Side-chain swaps in a minibinder against an ABC transporter ATPase subunit

The target was the ATPase subunit of an ABC transporter from Acidobacteriota, possibly one domain of the full protein. The site combined helices, strands and loops, with aromatic and aliphatic side chains lying among charged ones. The binder was a helical minibinder of 76 residues. All structures and effects on binding described here came from a prediction model, and none from laboratory measurement.

Target sequence: MSTSPTNGPDRDKPYLQFENVSKSFGTKHVLRDVSWSVKSGETMCILGRSGVGKSVSLHNIMGFLKPDSGRIHVAYEDITDYGEKDMERIRKKVTMVFQSGALFDSLTVGENVAFPLRERGGLEEAQIFQIVDGLLEMVGVGHMRDLLPAELSTGMRRSVAIARALSAEPECILYDEPTTMVDPMMAHLLGDLIQKLKYQLKLTSVVVTHDMSLAKKLADKLIFLYEGAVVFYGTPKEMEQSKVEIVQEFLELDSTDFSTFGTTDLRRHAPGDIG

Starting binder sequence: MISKKDVKGLNKEELDSFASLLLDILKEIVEEKDFTEEEKKEFIERGIDYLDNLEFDKLEELFKEVDEIYEERKRQ

Backbone model:
């Protein structure tokens, strides 16, 4: 017998894995032979200069899209050929926080976070209230329960969306551009929140982002996608030392945003008295 | 490869995210080809109309149509 039954997660096996995954739309090759993994309790960041491959990767994990070839493992199961019945079980373990972070505008903060609990059923309103109150406290917005989404900053809305995702009691959260259009202070606090949830709840995470500062903060490992391929795979420190040109161009743009208007583009288009 | 069966059971937020992703894919396909800005706008507006009506099969046909029109124009 080559294996024994186990009743718990195998911490040495990847929780989530892409094995040679390809996906195309028409002639557009969005993912090209992509392989990576993340272990339970760890955070993988997916970076890329442009392109939809980052988001397609998240949609493959959720089973909203099927790959053209390769294998995808989620929650230690090969989900590649799963139908919707089996995917419903997987989606109880893996929850996505969407970039839109769309809260129902007509529902209060508390009602938005309660929504997944009410859909699941089996809880009395007093139990739902206590769970929601605890989740709102955990994400730092406990006093905002009765507010409407329109009364919140973008960053606070993201925190409420995370609380709503947590109400499903996931093993893994997928974050789709969690700090986009959030001011730098709130982006830092959201990063701290995501990191706190990782350790307090032993969450596995995948973060799609273009924000290197966030990736450095959160990632145990990261990949860099370029034209559908993985051109870097390693730790943030290893990425900073990478000699791959497109990766270095990405790092320079992130670190020198103010200087880019001064040297390269201004020389071509400026009226021109910088020196 | 895209059909209503593939999106059965998605909630509103999931469906909106999926639709937004498909629109972004269309935008990238169109931007990579040498179309006029007016042509790009027309393709994108058609894509939006299909997505608003959850006509994913028509969107899949649009992906192919964009490729076909581009290849046909290159021959001329």
């Amino acid at each position: 017998m080559s294996t024994s039954p186990t009743n718990g997660p195998d911490r040495d096996k990847p929780y989530l894995q892409f094995e040679n995954v390809s996906k195309s739309f028409g002639t557009k090759h969005v993912l090209r032979d992509v392989s990576w993994s993340v272990k339970s309790g760890e955070t993988m960041c997916i970076l890329g200069r442009s392109g939809v491959g980052k988001s397609v990767s998240l949609h493959n994990i959720m089973g909203f899209l099927k790959p053209d070839s390769g294998r995808i493992h989620v929650a230690y199961e090969d989900i590649t050929d799963y139908g919707e019945k089996d995917m419903e079980r997987i989606r109880k373990k893996v929850t996505m926080v969407f970039q839109s972070g769309a809260l129902f505008d007509s529902l209060t903060v508390g009602e938005n976070v309660a929504f997944p609990l009410r859909e699941r059923g089996g809880l009395e309103e007093a139990q739902i209230f206590q769970i929601v109150d605890g989740l709102l406290e955990m994400v730092g917005v406990g006093h905002m329960r009765d507010l409407l989404p329109a009364e919140l900053s973008t960053g606070m809305r993201r925190s409420v969306a995370i609380a709503r995702a947590l109400s499903a009691e996931p093993e893994c959260i997928l974050y789709d551009e969690p700090t986009t259009m959030v001011d730098p202070m709130m982006a830092h606090l959201l990063g701290d929140l995501i990191q706190k949830l990782k350790y307090q709840l032993k969450l596995t995470s995948v973060v799609v982002t273009h924000d290197m500062s966030l990736a450095k903060k959160l990632a145990d490992k990261l990949i860099f996608l370029y034209e559908g391929a993985v051109v870097f795979y390693g730790t943030p420190k290893e990425m900073e030392q990478s000699k791959v040109e497109i990766v270095q161009e990405f790092l320079e743009l992130d670190s020198t945003d103010f200087s880019t208007f001064g040297t390269t583009d201004l020389r071509r288009h400026a009226p021109g008295d910088i020196g | 490869m895209i059909s209503k069966k593939d999106v059965k059971g998605l909630n509103k937020e999931e469906l909106d995210s999926f639709a937004s992703l498909l629109l972004d894919i269309l935008k990238e396909i169109v931007e990579e080809k040498d179309f006029t800005e007016e042509e790009k706008k027309e393709f994108i507006e058609r894509g939006i109309d299909y997505l608003d009506n959850l006509e994913f099969d028509k969107l899949e046909e649009l992906f192919k149509e964009v490729d076909e029109i581009y290849e046909e124009r290159k021959r001329q």

In the starting model, the binder's second helix made most of the contacts, running from target Phe98 and Arg164, past His59 and Val52, to Lys28. Its fourth helix met target Phe25 and Thr27. Each round applied swaps to the best design so far and was judged against it.

Round 1 introduced L21K+D67E, and computed binding fell sharply. Binder Leu21, in the middle of the second helix, had packed against target Val52, Ser55, Val56 and His59, while Asp67 in the fourth helix had hydrogen-bonded to target Thr27. The variant could not be placed reliably, so its contacts were unknown. Putting a charge into the largely nonpolar leucine site was a plausible cause.

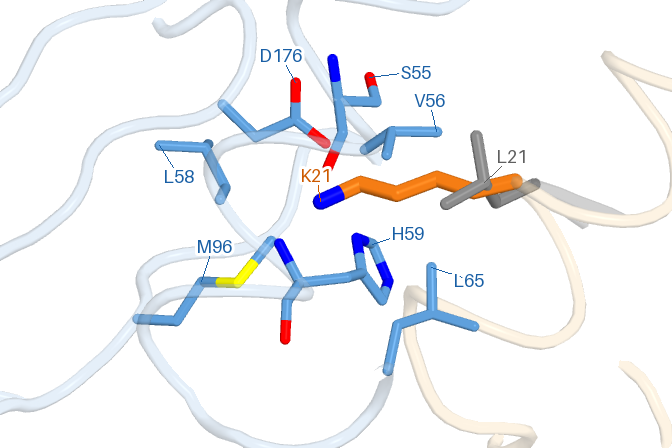
L21K, with the variant laid onto the earlier pose near target Val56, His59 and Leu65 (old side chain gray, new one orange, target residues blue). In every panel, a dashed line is a polar contact in that particular model; the description keeps to bonds found in a majority of the models.

With D24Y+D67S in round 2, computed binding went down. Binder Tyr24 rested on target Val52, which the aspartate had only grazed, and Ser67 kept the hydrogen bonds to target Thr27. However, binder Leu21 lost its packing on Val52 and Glu28 its hydrogen bond to that residue's backbone, suggesting that the ring crowded its neighbors.

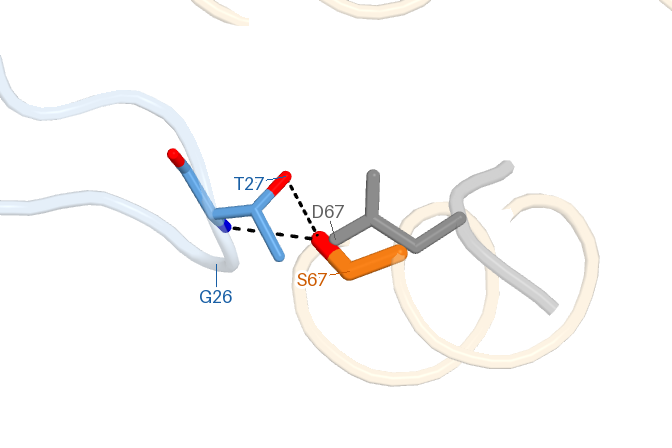
D67S beside target Gly26 and Thr27.

Round 3 combined L21K+D24V+D67E and gave a large drop in computed binding. In a shifted pose, binder Lys21 retained only target Val52 of the leucine's partners, Val24 made no lasting contact, and Glu67 touched target Thr27 without hydrogen bonding. Both the central packing and the polar attachment had eroded, and their shares could not be separated.

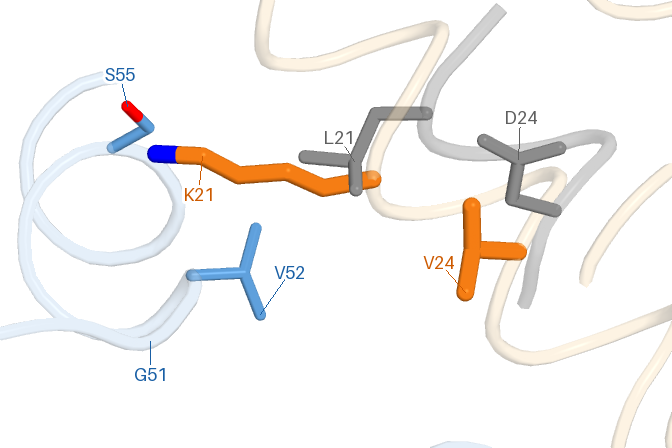
L21K and D24V near target Gly51, Val52 and Ser55, with the old binder laid onto the new pose.

G9S+S20K, in round 4, raised computed binding. Binder Gly9 in the first helix had made no stable contact, whereas Ser9 hydrogen-bonded to target Glu84 and packed against Glu88. Position 20 stayed off the target. The pose moved, and binder Ile2 formed a backbone hydrogen bond with target Phe64. A hydroxyl suits a carboxylate partner, which may explain the gain, though serine was not tested alone. Both swaps were carried forward.

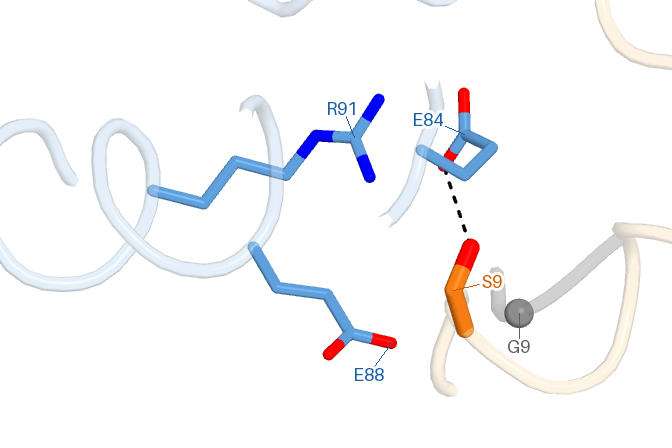
G9S with target Glu84, Glu88 and Arg91.

After E13G+A19R in round 5, computed binding was essentially unchanged. Glycine removed binder Glu13's salt bridge to target Arg164 and its packing on Phe98, while position 19 remained out of contact. The pose shifted and the binder's N-terminus found new backbone hydrogen bonds, so the salt bridge was either dispensable or compensated. The swaps were not kept.

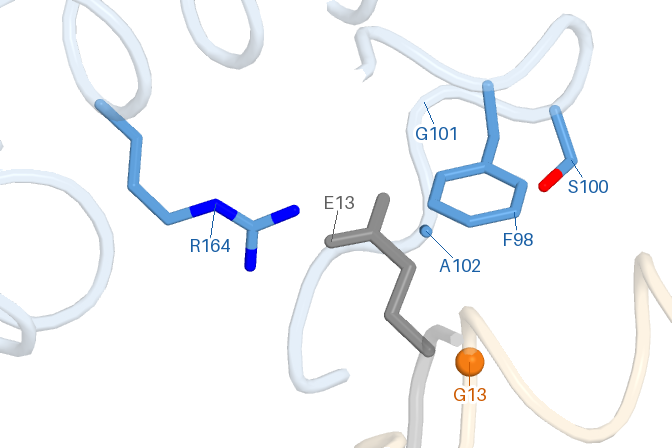
E13G near target Phe98, Ala102 and Arg164.

Round 6 tested F18A+I25T, and computed binding went down steeply. Binder Phe18 had lain against target His59, Phe64 and Leu65, a patch that alanine could scarcely reach. Thr25 still met target Phe25 and Val52, but with a smaller, more polar side chain than isoleucine. Reduced nonpolar burial at one or both positions was the likely cost.

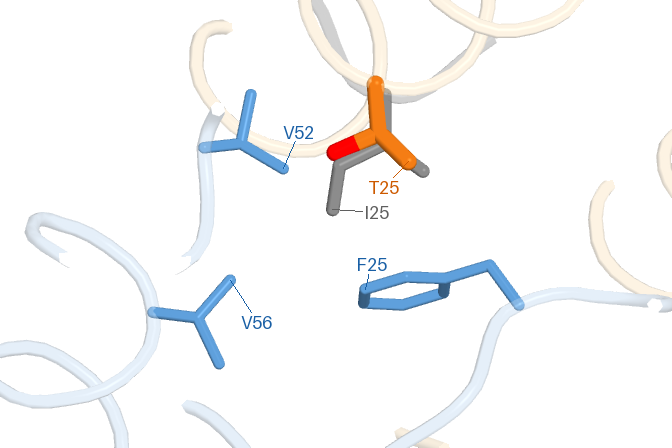
I25T with target Phe25, Val52 and Val56.

F18W+E28G+E32D followed in round 7 and lowered computed binding greatly. Binder Trp18 kept target His59 and Leu65 but lost Phe64. Toward the end of the second helix, Gly28 gave up the glutamate's salt bridge to target Lys28 and its packing on Val52, although Asp32 kept its own bridge to that lysine. An ill-fitting ring, the missing acid or glycine's weakening of the helix could each have contributed.

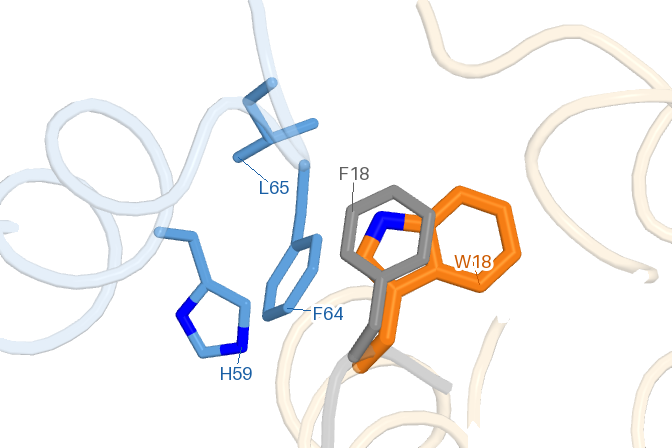
F18W with target His59, Phe64 and Leu65.

In round 8, L10H+L21M+L23S left computed binding about level. Binder Met21 traded target Val52 for Leu65 and kept the leucine's other partners, consistent with a site that accepts flexible hydrophobic side chains. His10, in a binder loop, stayed on target Phe64 and hydrogen-bonded to Glu84 as Ser9 let go of it. Position 23 made no contact. The best design so far was retained.

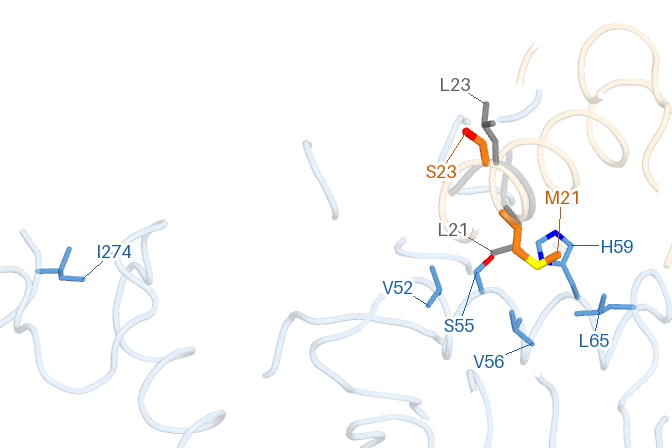
L21M and L23S near target Val52, Val56, His59 and Leu65.

Round 9 brought A19P+E28D, with a steep decline in computed binding. The shorter binder Asp28 still touched target Lys28 but lost the salt bridge and the contact with Val52, and the pose moved. Position 19 remained off the target, but a proline there may well have distorted the main binding helix.

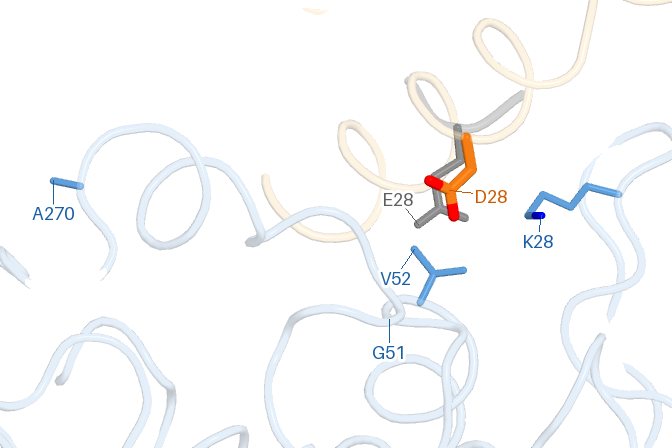
E28D near target Lys28, Gly51 and Val52.

For D24K+E28D+E32Y in round 10, computed binding also went far down. Binder Lys24 packed on target Val52, but Asp28 hardly reached target Lys28 and Tyr32 had no stable partner. Both salt bridges to that lysine were gone, and binder Asp6 sat near the like-charged target Glu84. The result suggested that the lysine needed an acid long enough to reach it.

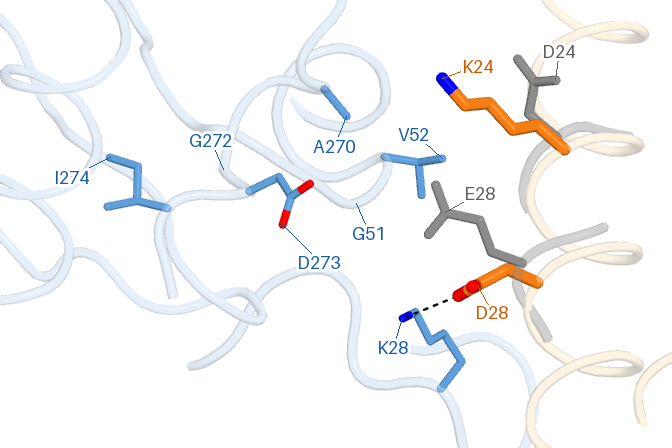
E28D and D24K near target Lys28, Gly51 and Val52.

Round 11 made the swaps L23W+I25L+F63L, which cut computed binding severely. In the binder's fourth helix, Leu63 lost the contact that phenylalanine had made with target Phe25. Leu25 kept the isoleucine's partners, while Trp23 found target Pro271 and the pose shifted. Either the lost aromatic pairing or the new bulk at position 23 might have unsettled the fit.

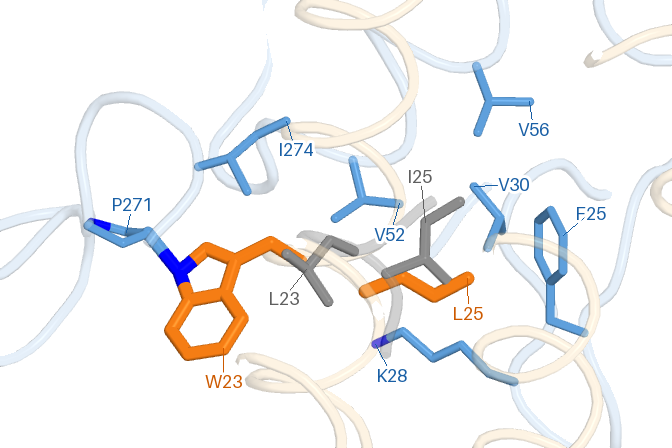
I25L and L23W near target Phe25, Val52 and Pro271.

With I2L+F18Y+F63Y in round 12, computed binding went up. Binder Tyr18 remained on target His59, Phe64 and Leu65, and Tyr63 on target Phe25, so both aromatic contacts survived. Leu2 packed on target Phe64, where isoleucine had made a backbone hydrogen bond. Neither tyrosine gained a hydrogen bond to the target, and these small differences did not clearly explain the rise. All three swaps were carried forward.

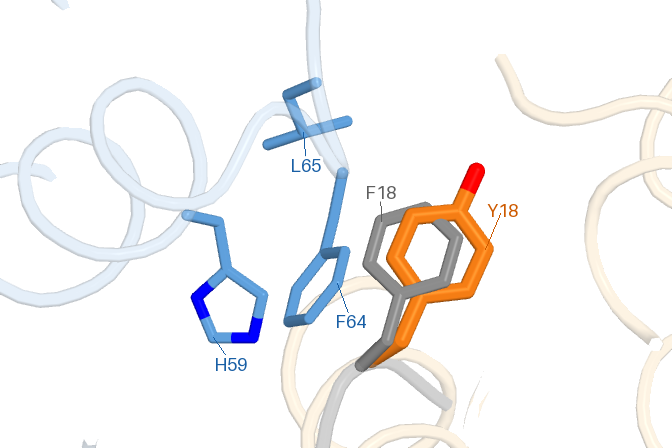
F18Y with target His59, Phe64 and Leu65.

L21D+E31Y, in round 13, sent computed binding down. Binder Asp21 hydrogen-bonded to target Ser55 and His59 but lost Val52 and Val56, and binder Tyr18 slipped off His59. Position 31 had no target contact before or after. The new hydrogen bonds apparently did not repay the lost packing and the cost of burying a charge.

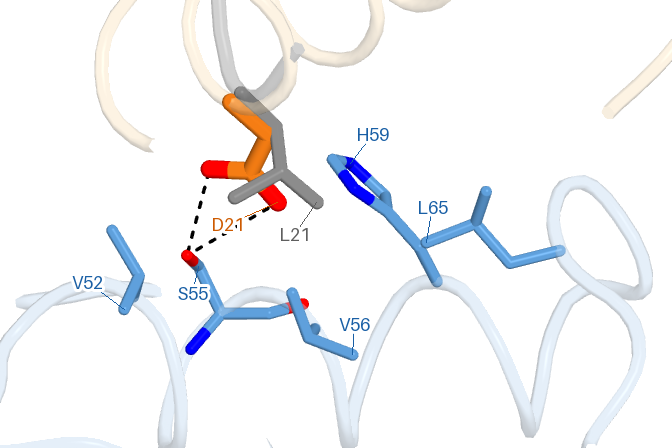
L21D among target Val52, Ser55, Val56 and His59.

Round 14 applied Y18E+D24F+E28K, and computed binding dropped heavily. Binder Glu18 hydrogen-bonded to target His59 but left a carboxylate against Phe64 and Leu65. The lysine at binder position 28 replaced a salt bridge with a like charge beside target Lys28. Phe24 gained packing on target Val52 and Pro271, evidently too little to offset these probable mismatches.

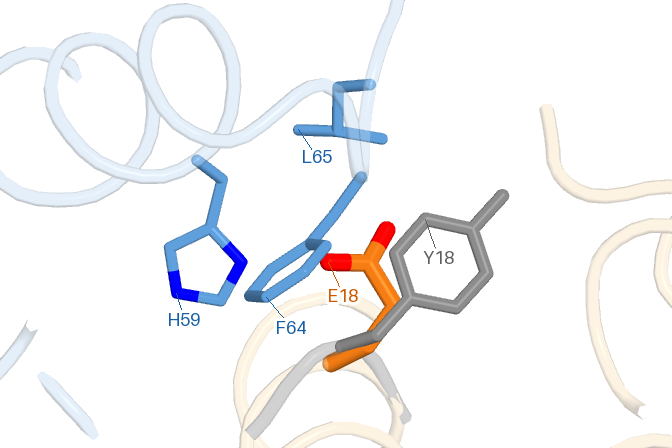
Y18E with target His59, Phe64 and Leu65.

The best design overall came from round 12 and carried I2L+G9S+F18Y+S20K+F63Y. Its computed binding was far above that of the start, and its interface was predicted with confidence.

Final binder sequence: MLSKKDVKSLNKEELDSYAKLLLDILKEIVEEKDFTEEEKKEFIERGIDYLDNLEFDKLEELYKEVDEIYEERKRQ

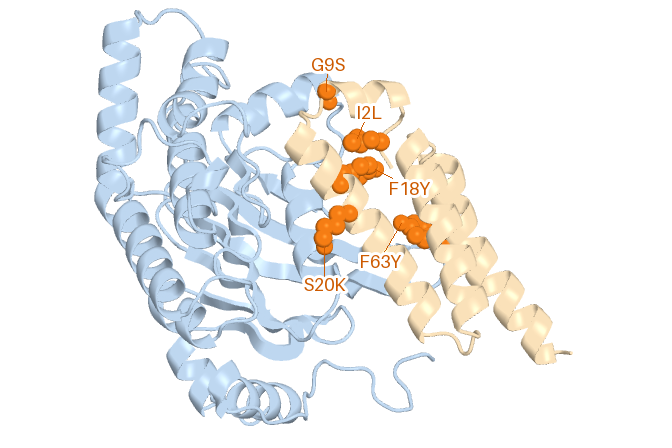
The final complex, with the target pale blue, the binder pale orange and the side chains that differ from the start as orange spheres.

Although swaps were always tested in groups, the predictions favored a consistent pattern. The binder's core contacts were phenylalanine or tyrosine at 18 against target His59, Phe64 and Leu65, leucine or methionine at 21 against target Val56 and His59, and isoleucine at 25 with an aromatic ring at 63 around target Phe25. At the edges, they favored glutamate at binder position 28, backed by an acid at 32, for target Lys28, and a hydrogen-bond donor at 9 or 10 for target Glu84. Binder Asp67 held target Thr27, whereas the salt bridge from binder Glu13 appeared optional. The predictions argued against charges at binder positions 18 and 21, shrinking the core side chains, shortening or reversing the acid at 28, and proline in the second helix. Extra packing from position 24 never came with a predicted gain.